Designing a nanobody against a Sel1 repeat protein

The target is a Sel1 repeat protein, or possibly one domain of it, from Candidatus Methanomethylophilus sp. 1R26. The site spans helices and loops, mixing tyrosines and aliphatic side chains with acidic ones.

Target sequence: MYNLAVMYHEGEGVPKDPQKAAEWYGKASDAGHPEAQYNLGLMLLYGNEIPADPQKALSLFEKAAKAGVQDAKDAMKLARERLSDPEQ

Starting nanobody: QVQLQESGGGLVQAGGSLRLSCAASGHTRSIRVVGWFRQAPGKEREFVGAILILFDIKSYADSVKDRFTISRDNAKNTVYLEMNNLKPEDTAVYYCAANKRNPFAVAPPEEYDYWGQGTQVTVSS

This is the structural model for those sequences.
Amino acid sequence: MYNLAVMYHEGEGVPKDPQKAAEWYGKASDAGHPEAQYNLGLMLLYGNEIPADPQKALSLFEKAAKAGVQDAKDAMKLARERLSDPEQ
Amino acid sequence: QVQLQESGGGLVQAGGSLRLSCAASGHTRSIRVVGWFRQAPGKEREFVGAILILFDIKSYADSVKDRFTISRDNAKNTVYLEMNNLKPEDTAVYYCAANKRNPFAVAPPEEYDYWGQGTQVTVSS
Repeated sequence: MYNLAVMYHEGEGVPKDPQKAAEWYGKASDAGHPEAQYNLGLMLLYGNEIPADPQKALSLFEKAAKAGVQDAKDAMKLARERLSDPEQ
Repeated sequence: QVQLQESGGGLVQAGGSLRLSCAASGHTRSIRVVGWFRQAPGKEREFVGAILILFDIKSYADSVKDRFTISRDNAKNTVYLEMNNLKPEDTAVYYCAANKRNPFAVAPPEEYDYWGQGTQVTVSS
């Protein structure tokens, strides 16, 4: 699941497809994969490739941080700021 | 095991444009972030902008935010800095740097693992 998400996200062996990447990150995330939670969180936080969802991004970063993903705490801070000032 | 080479610097008049290139070679799949920095004579290196490669997420210093654009060409392992509406205060040596982490946009130079040699940009008034 995670490796397939990265293949679609990078366009490795297939055309780049961020929507399919997010679907496979979602499946890996539901199975508890911490880097998938973090990557999907970033996609949802910035919304440049898929529709933004900062609330869901925050929830995913919390799970990834608990599982030891190094940058997830700073990502949580950014997600909270986006929820407080959606015009950013 | 990663080597970076900048190119595209030169002399340009104020209001002009330049595009810098940062070509990567070696173990380039380990690179997660490419950042651009600049250093004017007698000043500290300062952050210009960065791209998180996998996500195509870009950020810029406030002083360049409306004038500079970062893009990339995955086939050539090359990141670009397109500089528009250049001002004399943009005169500096420009460096690209690479990092194996997925940091947020603004990171100090000490967090970058690999550095290019630099390319001079001179903007005349």

Every structure and binding effect here is computed rather than measured. Residues are numbered sequentially along each chain, not by an antibody scheme.

Initially, the binder's CDR2 sets Leu54 against target His9 and Glu10, and Phe55 against target His9, Asn39, Leu42 and Met43. In CDR3, Arg101 pairs with target Asp71 and Asn102 meets target Tyr38. Each mutant is built from, and compared with, the incumbent, the best design so far.

How does F104V, in CDR3, affect affinity? Predicted affinity increases, making this mutant the incumbent. Phe104 rests against target Asp74, Ala75 and Leu78. Valine trades Leu78 for target Leu42 and gains a backbone hydrogen bond to target Tyr46, while binder Arg101 reaches target Gln70. A smaller side chain may let the loop settle better.

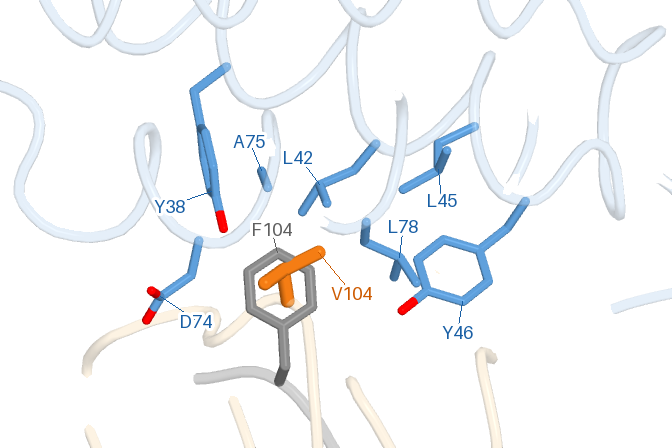
F104V near target Leu42, Tyr46, Asp74, Ala75 and Leu78, with the old side chain gray, the new orange and target residues blue. Throughout, dashed lines are the polar contacts of just the one model drawn; the text goes by what most predictions agree on, which may be fewer bonds.

Is I57L/N102K harmful or helpful to the complex? It is predicted to be very harmful. In the incumbent, Ile57 leans on target Tyr46 and Asn102 has a backbone hydrogen bond to target Tyr38. The mutant cannot be placed reliably, so contacts cannot identify the cause.

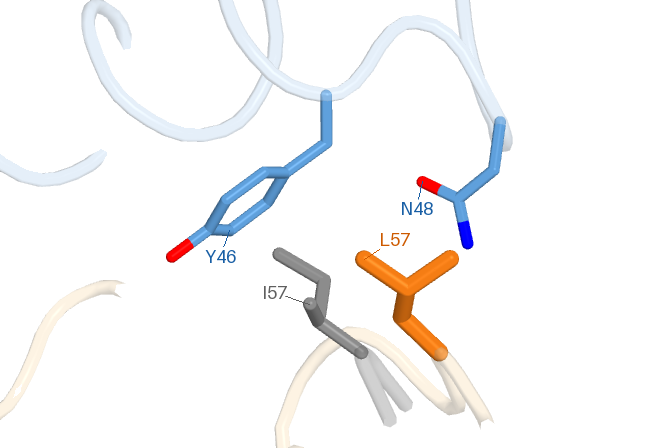
I57L beside target Tyr46 and Asn48.

Is the effect of E111K on affinity positive, negative or null? About null in the prediction, so the incumbent stays. Binder Glu111, in CDR3, has no lasting target contact, whereas lysine forms salt bridges with target Asp71 and Asp74. Complementary charges alone do not guarantee a gain.

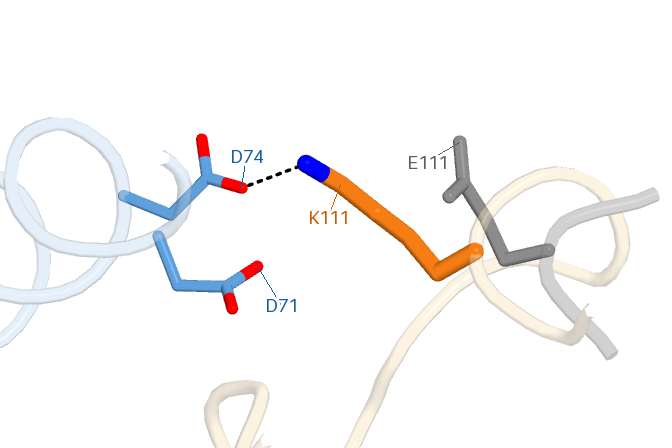
E111K with target Asp71 and Asp74.

Could L54F/F55Y/R101F/N102F weaken the interaction? Yes, it is expected to weaken it greatly, and no dependable pose emerges. Phenylalanine cannot reproduce Arg101's salt bridge to target Asp71, and the added bulk may crowd both loops.

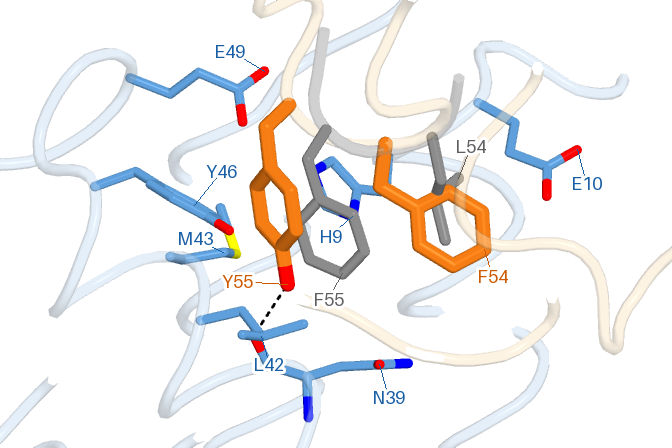
F55Y and L54F near target His9, Glu10, Asn39 and Met43.

What does A105D/V106T/E111K do to affinity? Computed affinity rises sharply, and all three CDR3 substitutions carry forward. Lys111 pairs with target Asp74, positions 105 and 106 make no stable contact before or after, and binder Val104 loses its hydrogen bond to target Tyr46. Since E111K alone is neutral, these contacts leave the gain unexplained.

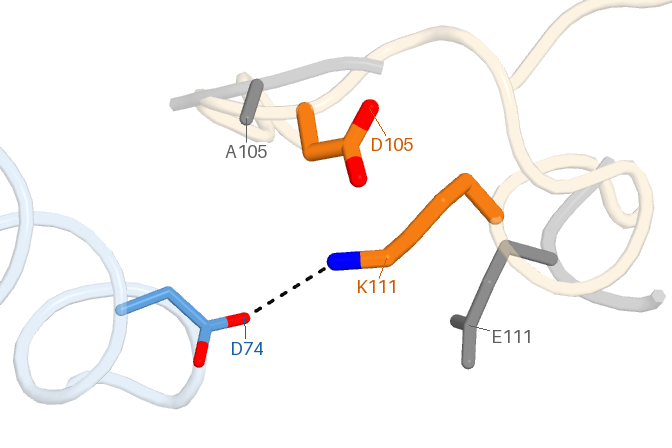
E111K and A105D with target Asp74.

Does R32Q/R101K/N102M/P103A help or harm the complex? The prediction is that it harms it. Gln32, in CDR1, gives up arginine's salt bridge to target Glu10, and Lys101, though still positive, lets go of target Gln70 and Asp71. Met102 touches target Tyr38 without the former hydrogen bond, and position 103 stays peripheral. The lost polar contacts plausibly outweigh a new backbone hydrogen bond between binder Val104 and target Asp71.

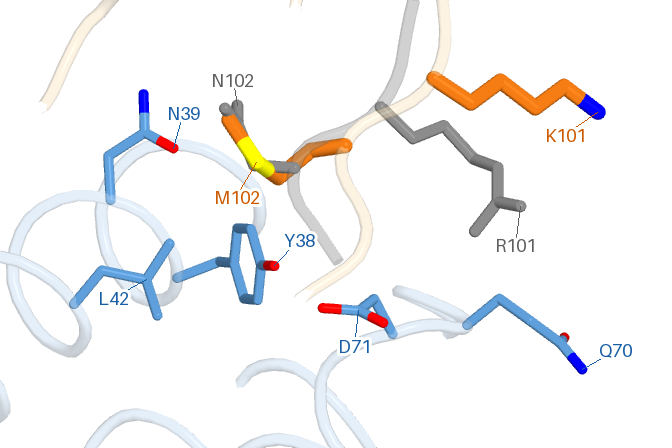
N102M and R101K near target Tyr38, Gln70 and Asp71.

Is L52W/L54F/R101F positive, negative or null for affinity? Strongly negative, as computed, with no trustworthy placement. Large rings replace the leucines lying against target Tyr46, His9 and Glu10, and the charge facing target Asp71 disappears. Either crowding or lost charge could be responsible.

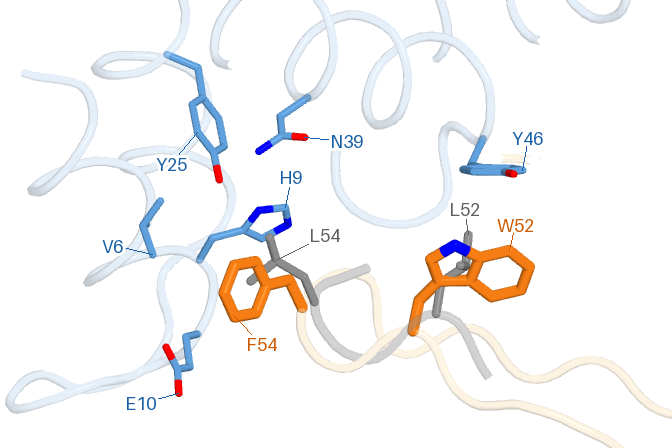
L54F and L52W near target His9, Glu10 and Tyr46.

Could L52N/I57V/P103K weaken binding? Probably not: predicted binding is similar, and the incumbent remains. Asn52 loses leucine's contact with target Tyr46, which Val57 retains and binder Phe55 picks up. Lys103 turns a glancing contact with target Asp71 into a salt bridge, and binder Arg101 leaves target Gln70 while gaining target Glu35. Gains and losses may cancel.

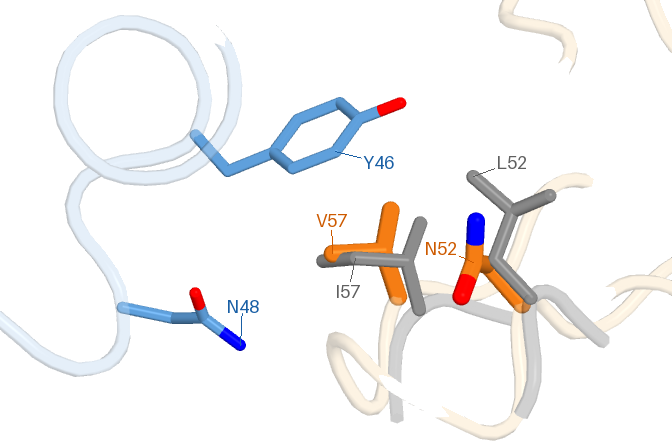
I57V and L52N beside target Tyr46 and Asn48.

How does affinity respond to L52G/L54Y/F55Q/V104T? Predicted affinity falls steeply. Gln55 touches target Tyr46 but abandons phenylalanine's packing against target His9, Asn39, Leu42 and Met43. Gly52 loses target Tyr46, and Thr104 exchanges target Asp74 for Leu78. Tyr54's hydrogen bond to target Glu10 seems poor compensation for so much lost packing.

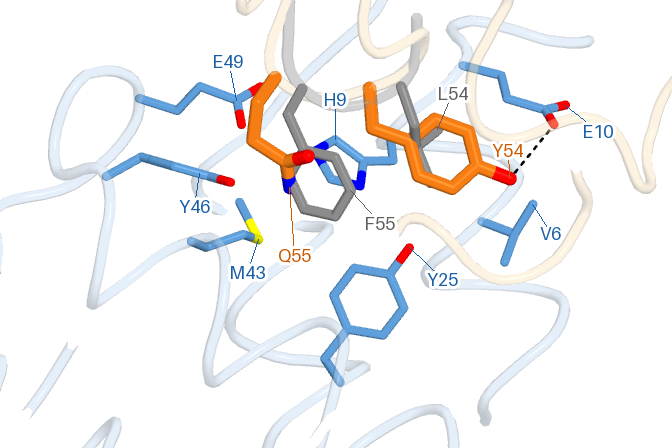
F55Q and L54Y near target His9, Glu10, Met43 and Tyr46.

Is I57V/P108N harmful or helpful? Helpful, according to the prediction, and this mutant becomes the incumbent. The shorter Val57 stays on target Tyr46 but releases target Asn48, which gains a backbone hydrogen bond with binder Asp56. Position 108 has no persistent contact either way. Valine may ease CDR2's fit, but it also appears in an earlier neutral mutant, so the credit is uncertain.

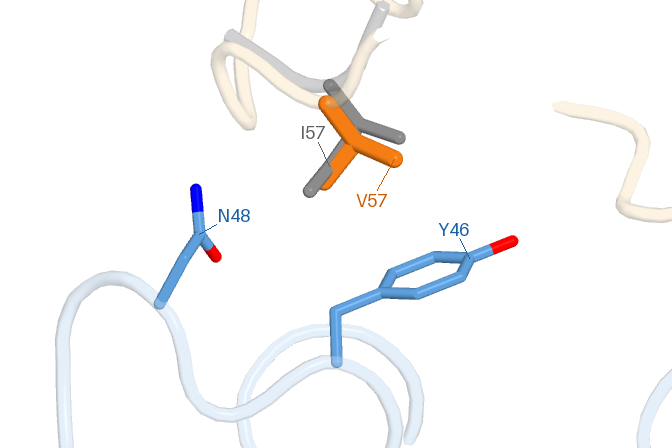
I57V beside target Tyr46 and Asn48.

Is the effect of L52N/D56E/N99V/P109E positive, negative or null? Positive for modelled affinity, so all four substitutions are kept. The longer Glu56 forms a salt bridge with target Lys16 and retains the backbone bond to target Asn48, although it approaches the like charge of target Glu49. Asn52 leaves target Tyr46 as binder Phe55 meets it, and binder Asn102 gains target Leu42. Positions 99 and 109 make no lasting contact. The new salt bridge may contribute, but is not tested alone.

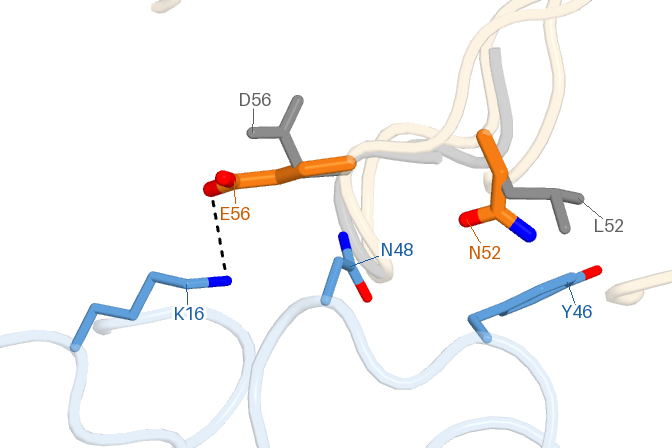
D56E and L52N with target Lys16, Tyr46 and Asn48.

Could F55W weaken the interaction? Yes, a large loss is predicted. Tryptophan touches the same target residues as phenylalanine, but neighboring binder Glu56 loses its backbone bond to target Asn48 and its proximity to target Glu49. The larger ring may displace the loop, which suggests that size matters here as well as aromatic character.

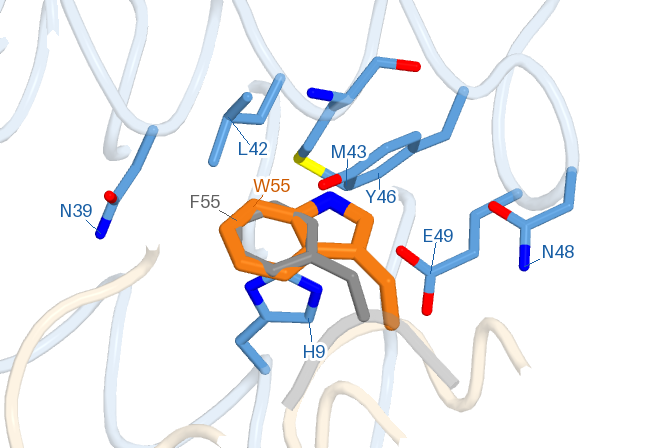
F55W among target His9, Asn39, Leu42, Met43 and Tyr46.

What happens to affinity with L54F/F55Q/V57T? Computed affinity drops markedly. Of phenylalanine's packing partners, Gln55 retains only target Tyr46. Phe54 loses target Glu10 and the backbone bond to target His9, while Thr57 slips off Tyr46. Polar replacements seem ill suited to this partly hydrophobic surface, though the ring at 54 may share the blame.

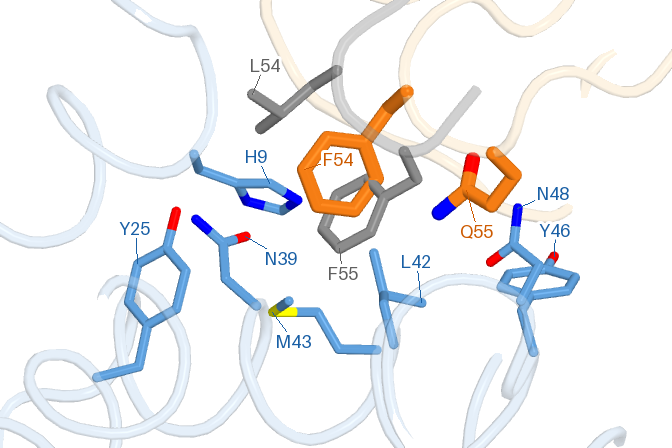
F55Q and L54F near target His9, Leu42, Met43 and Tyr46.

Does V57K/R101K/N102A harm or help the complex? It is predicted to do substantial harm. Lys57 still lies against target Tyr46, but Lys101 only grazes target Asp71 and loses target Gln70. Ala102 preserves the backbone bond to target Tyr38 without reaching target Leu42. Again, lysine appears unable to stand in for arginine's broad charged group.

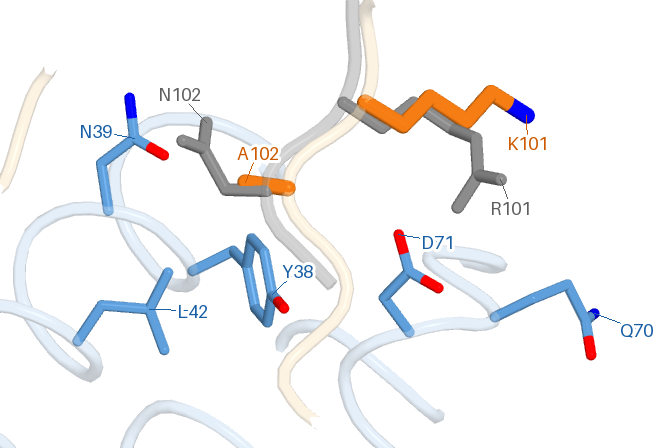
N102A and R101K with target Tyr38, Leu42, Gln70 and Asp71.

Is E56D/N102L/V104L positive, negative or null for binding? The predicted effect is strongly negative. Both leucines preserve their positions' contacts, but the shorter Asp56 loses target Lys16 and Asn48. Nearby, binder Leu54 and Phe55 lose their backbone bonds and binder Val57 leaves target Tyr46, suggesting that CDR2 loosens as a whole.

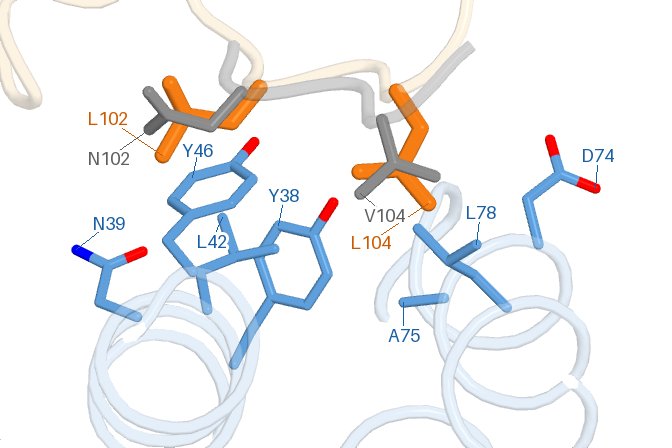
V104L and N102L near target Tyr38, Leu42, Ala75 and Leu78.

Could R29K/R32E/F55D/R101W weaken binding? Yes, the expected weakening is severe, and the mutant has no reliable pose. The incumbent's Arg29, Arg32 and Arg101 pair with target Glu12, Glu10 and Asp71, respectively. In that arrangement Glu32 would face a like charge, Trp101 could form no salt bridge, and Asp55 would put charge against hydrophobic side chains.

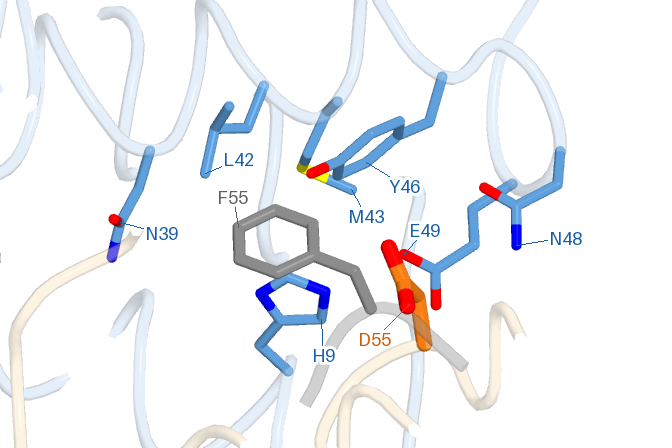
F55D, with the mutant overlaid on the earlier design's pose, near target His9, Leu42, Met43 and Tyr46.

How does R32L/L54R/E56D/V104T affect affinity? Predicted affinity decreases greatly. Arg54 adds a salt bridge to target Glu10, a hydrogen bond to target Asn39 and contact with target Val6. However, Leu32 and Asp56 forfeit the salt bridges to target Glu10 and Lys16, and Thr104 loses target Asp74. The new contacts apparently cannot repay those losses.

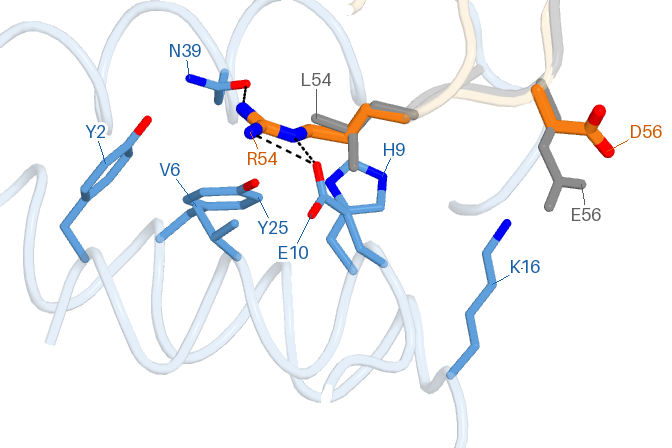
L54R and E56D near target Val6, Glu10, Lys16 and Asn39.

The best design overall is L52N/D56E/I57V/N99V/F104V/A105D/V106T/P108N/P109E/E111K. It is predicted to bind far better than the start, with a confidently modelled interface.

Final sequence: QVQLQESGGGLVQAGGSLRLSCAASGHTRSIRVVGWFRQAPGKEREFVGAINILFEVKSYADSVKDRFTISRDNAKNTVYLEMNNLKPEDTAVYYCAAVKRNPVDTANEEKYDYWGQGTQVTVSS

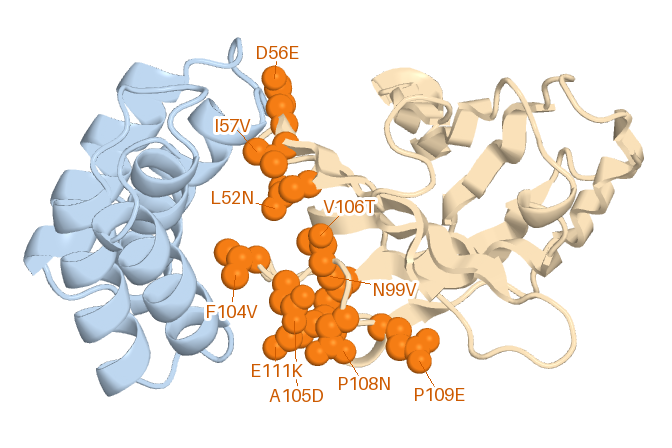
The final complex, with the target pale blue, the binder pale orange and side chains that differ from the start as orange spheres.

Against this target, the predictions favor a CDR2 with moderately sized hydrophobic side chains: Leu54 on target His9 and Glu10, Phe55 on the patch around target Leu42 and Met43, and Val57 on target Tyr46. Glu56 supplies an acid long enough to reach target Lys16. In CDR3, they favor Asn102 against target Tyr38 and Leu42, and compact Val104 against target Asp74, Ala75 and Leu78. Binder Arg29, Arg32, Arg101 and Lys111 match target Glu12, Glu10, Asp71 and Asp74, although Lys111 brings no predicted gain alone.

The predictions most directly disfavor tryptophan at binder position 55 and phenylalanine at 104. Combined substitutions also argue, less specifically, against polar residues at 55, bulkier ones at 54, shortening Glu56, and replacing Arg32, Arg101 or Asn102.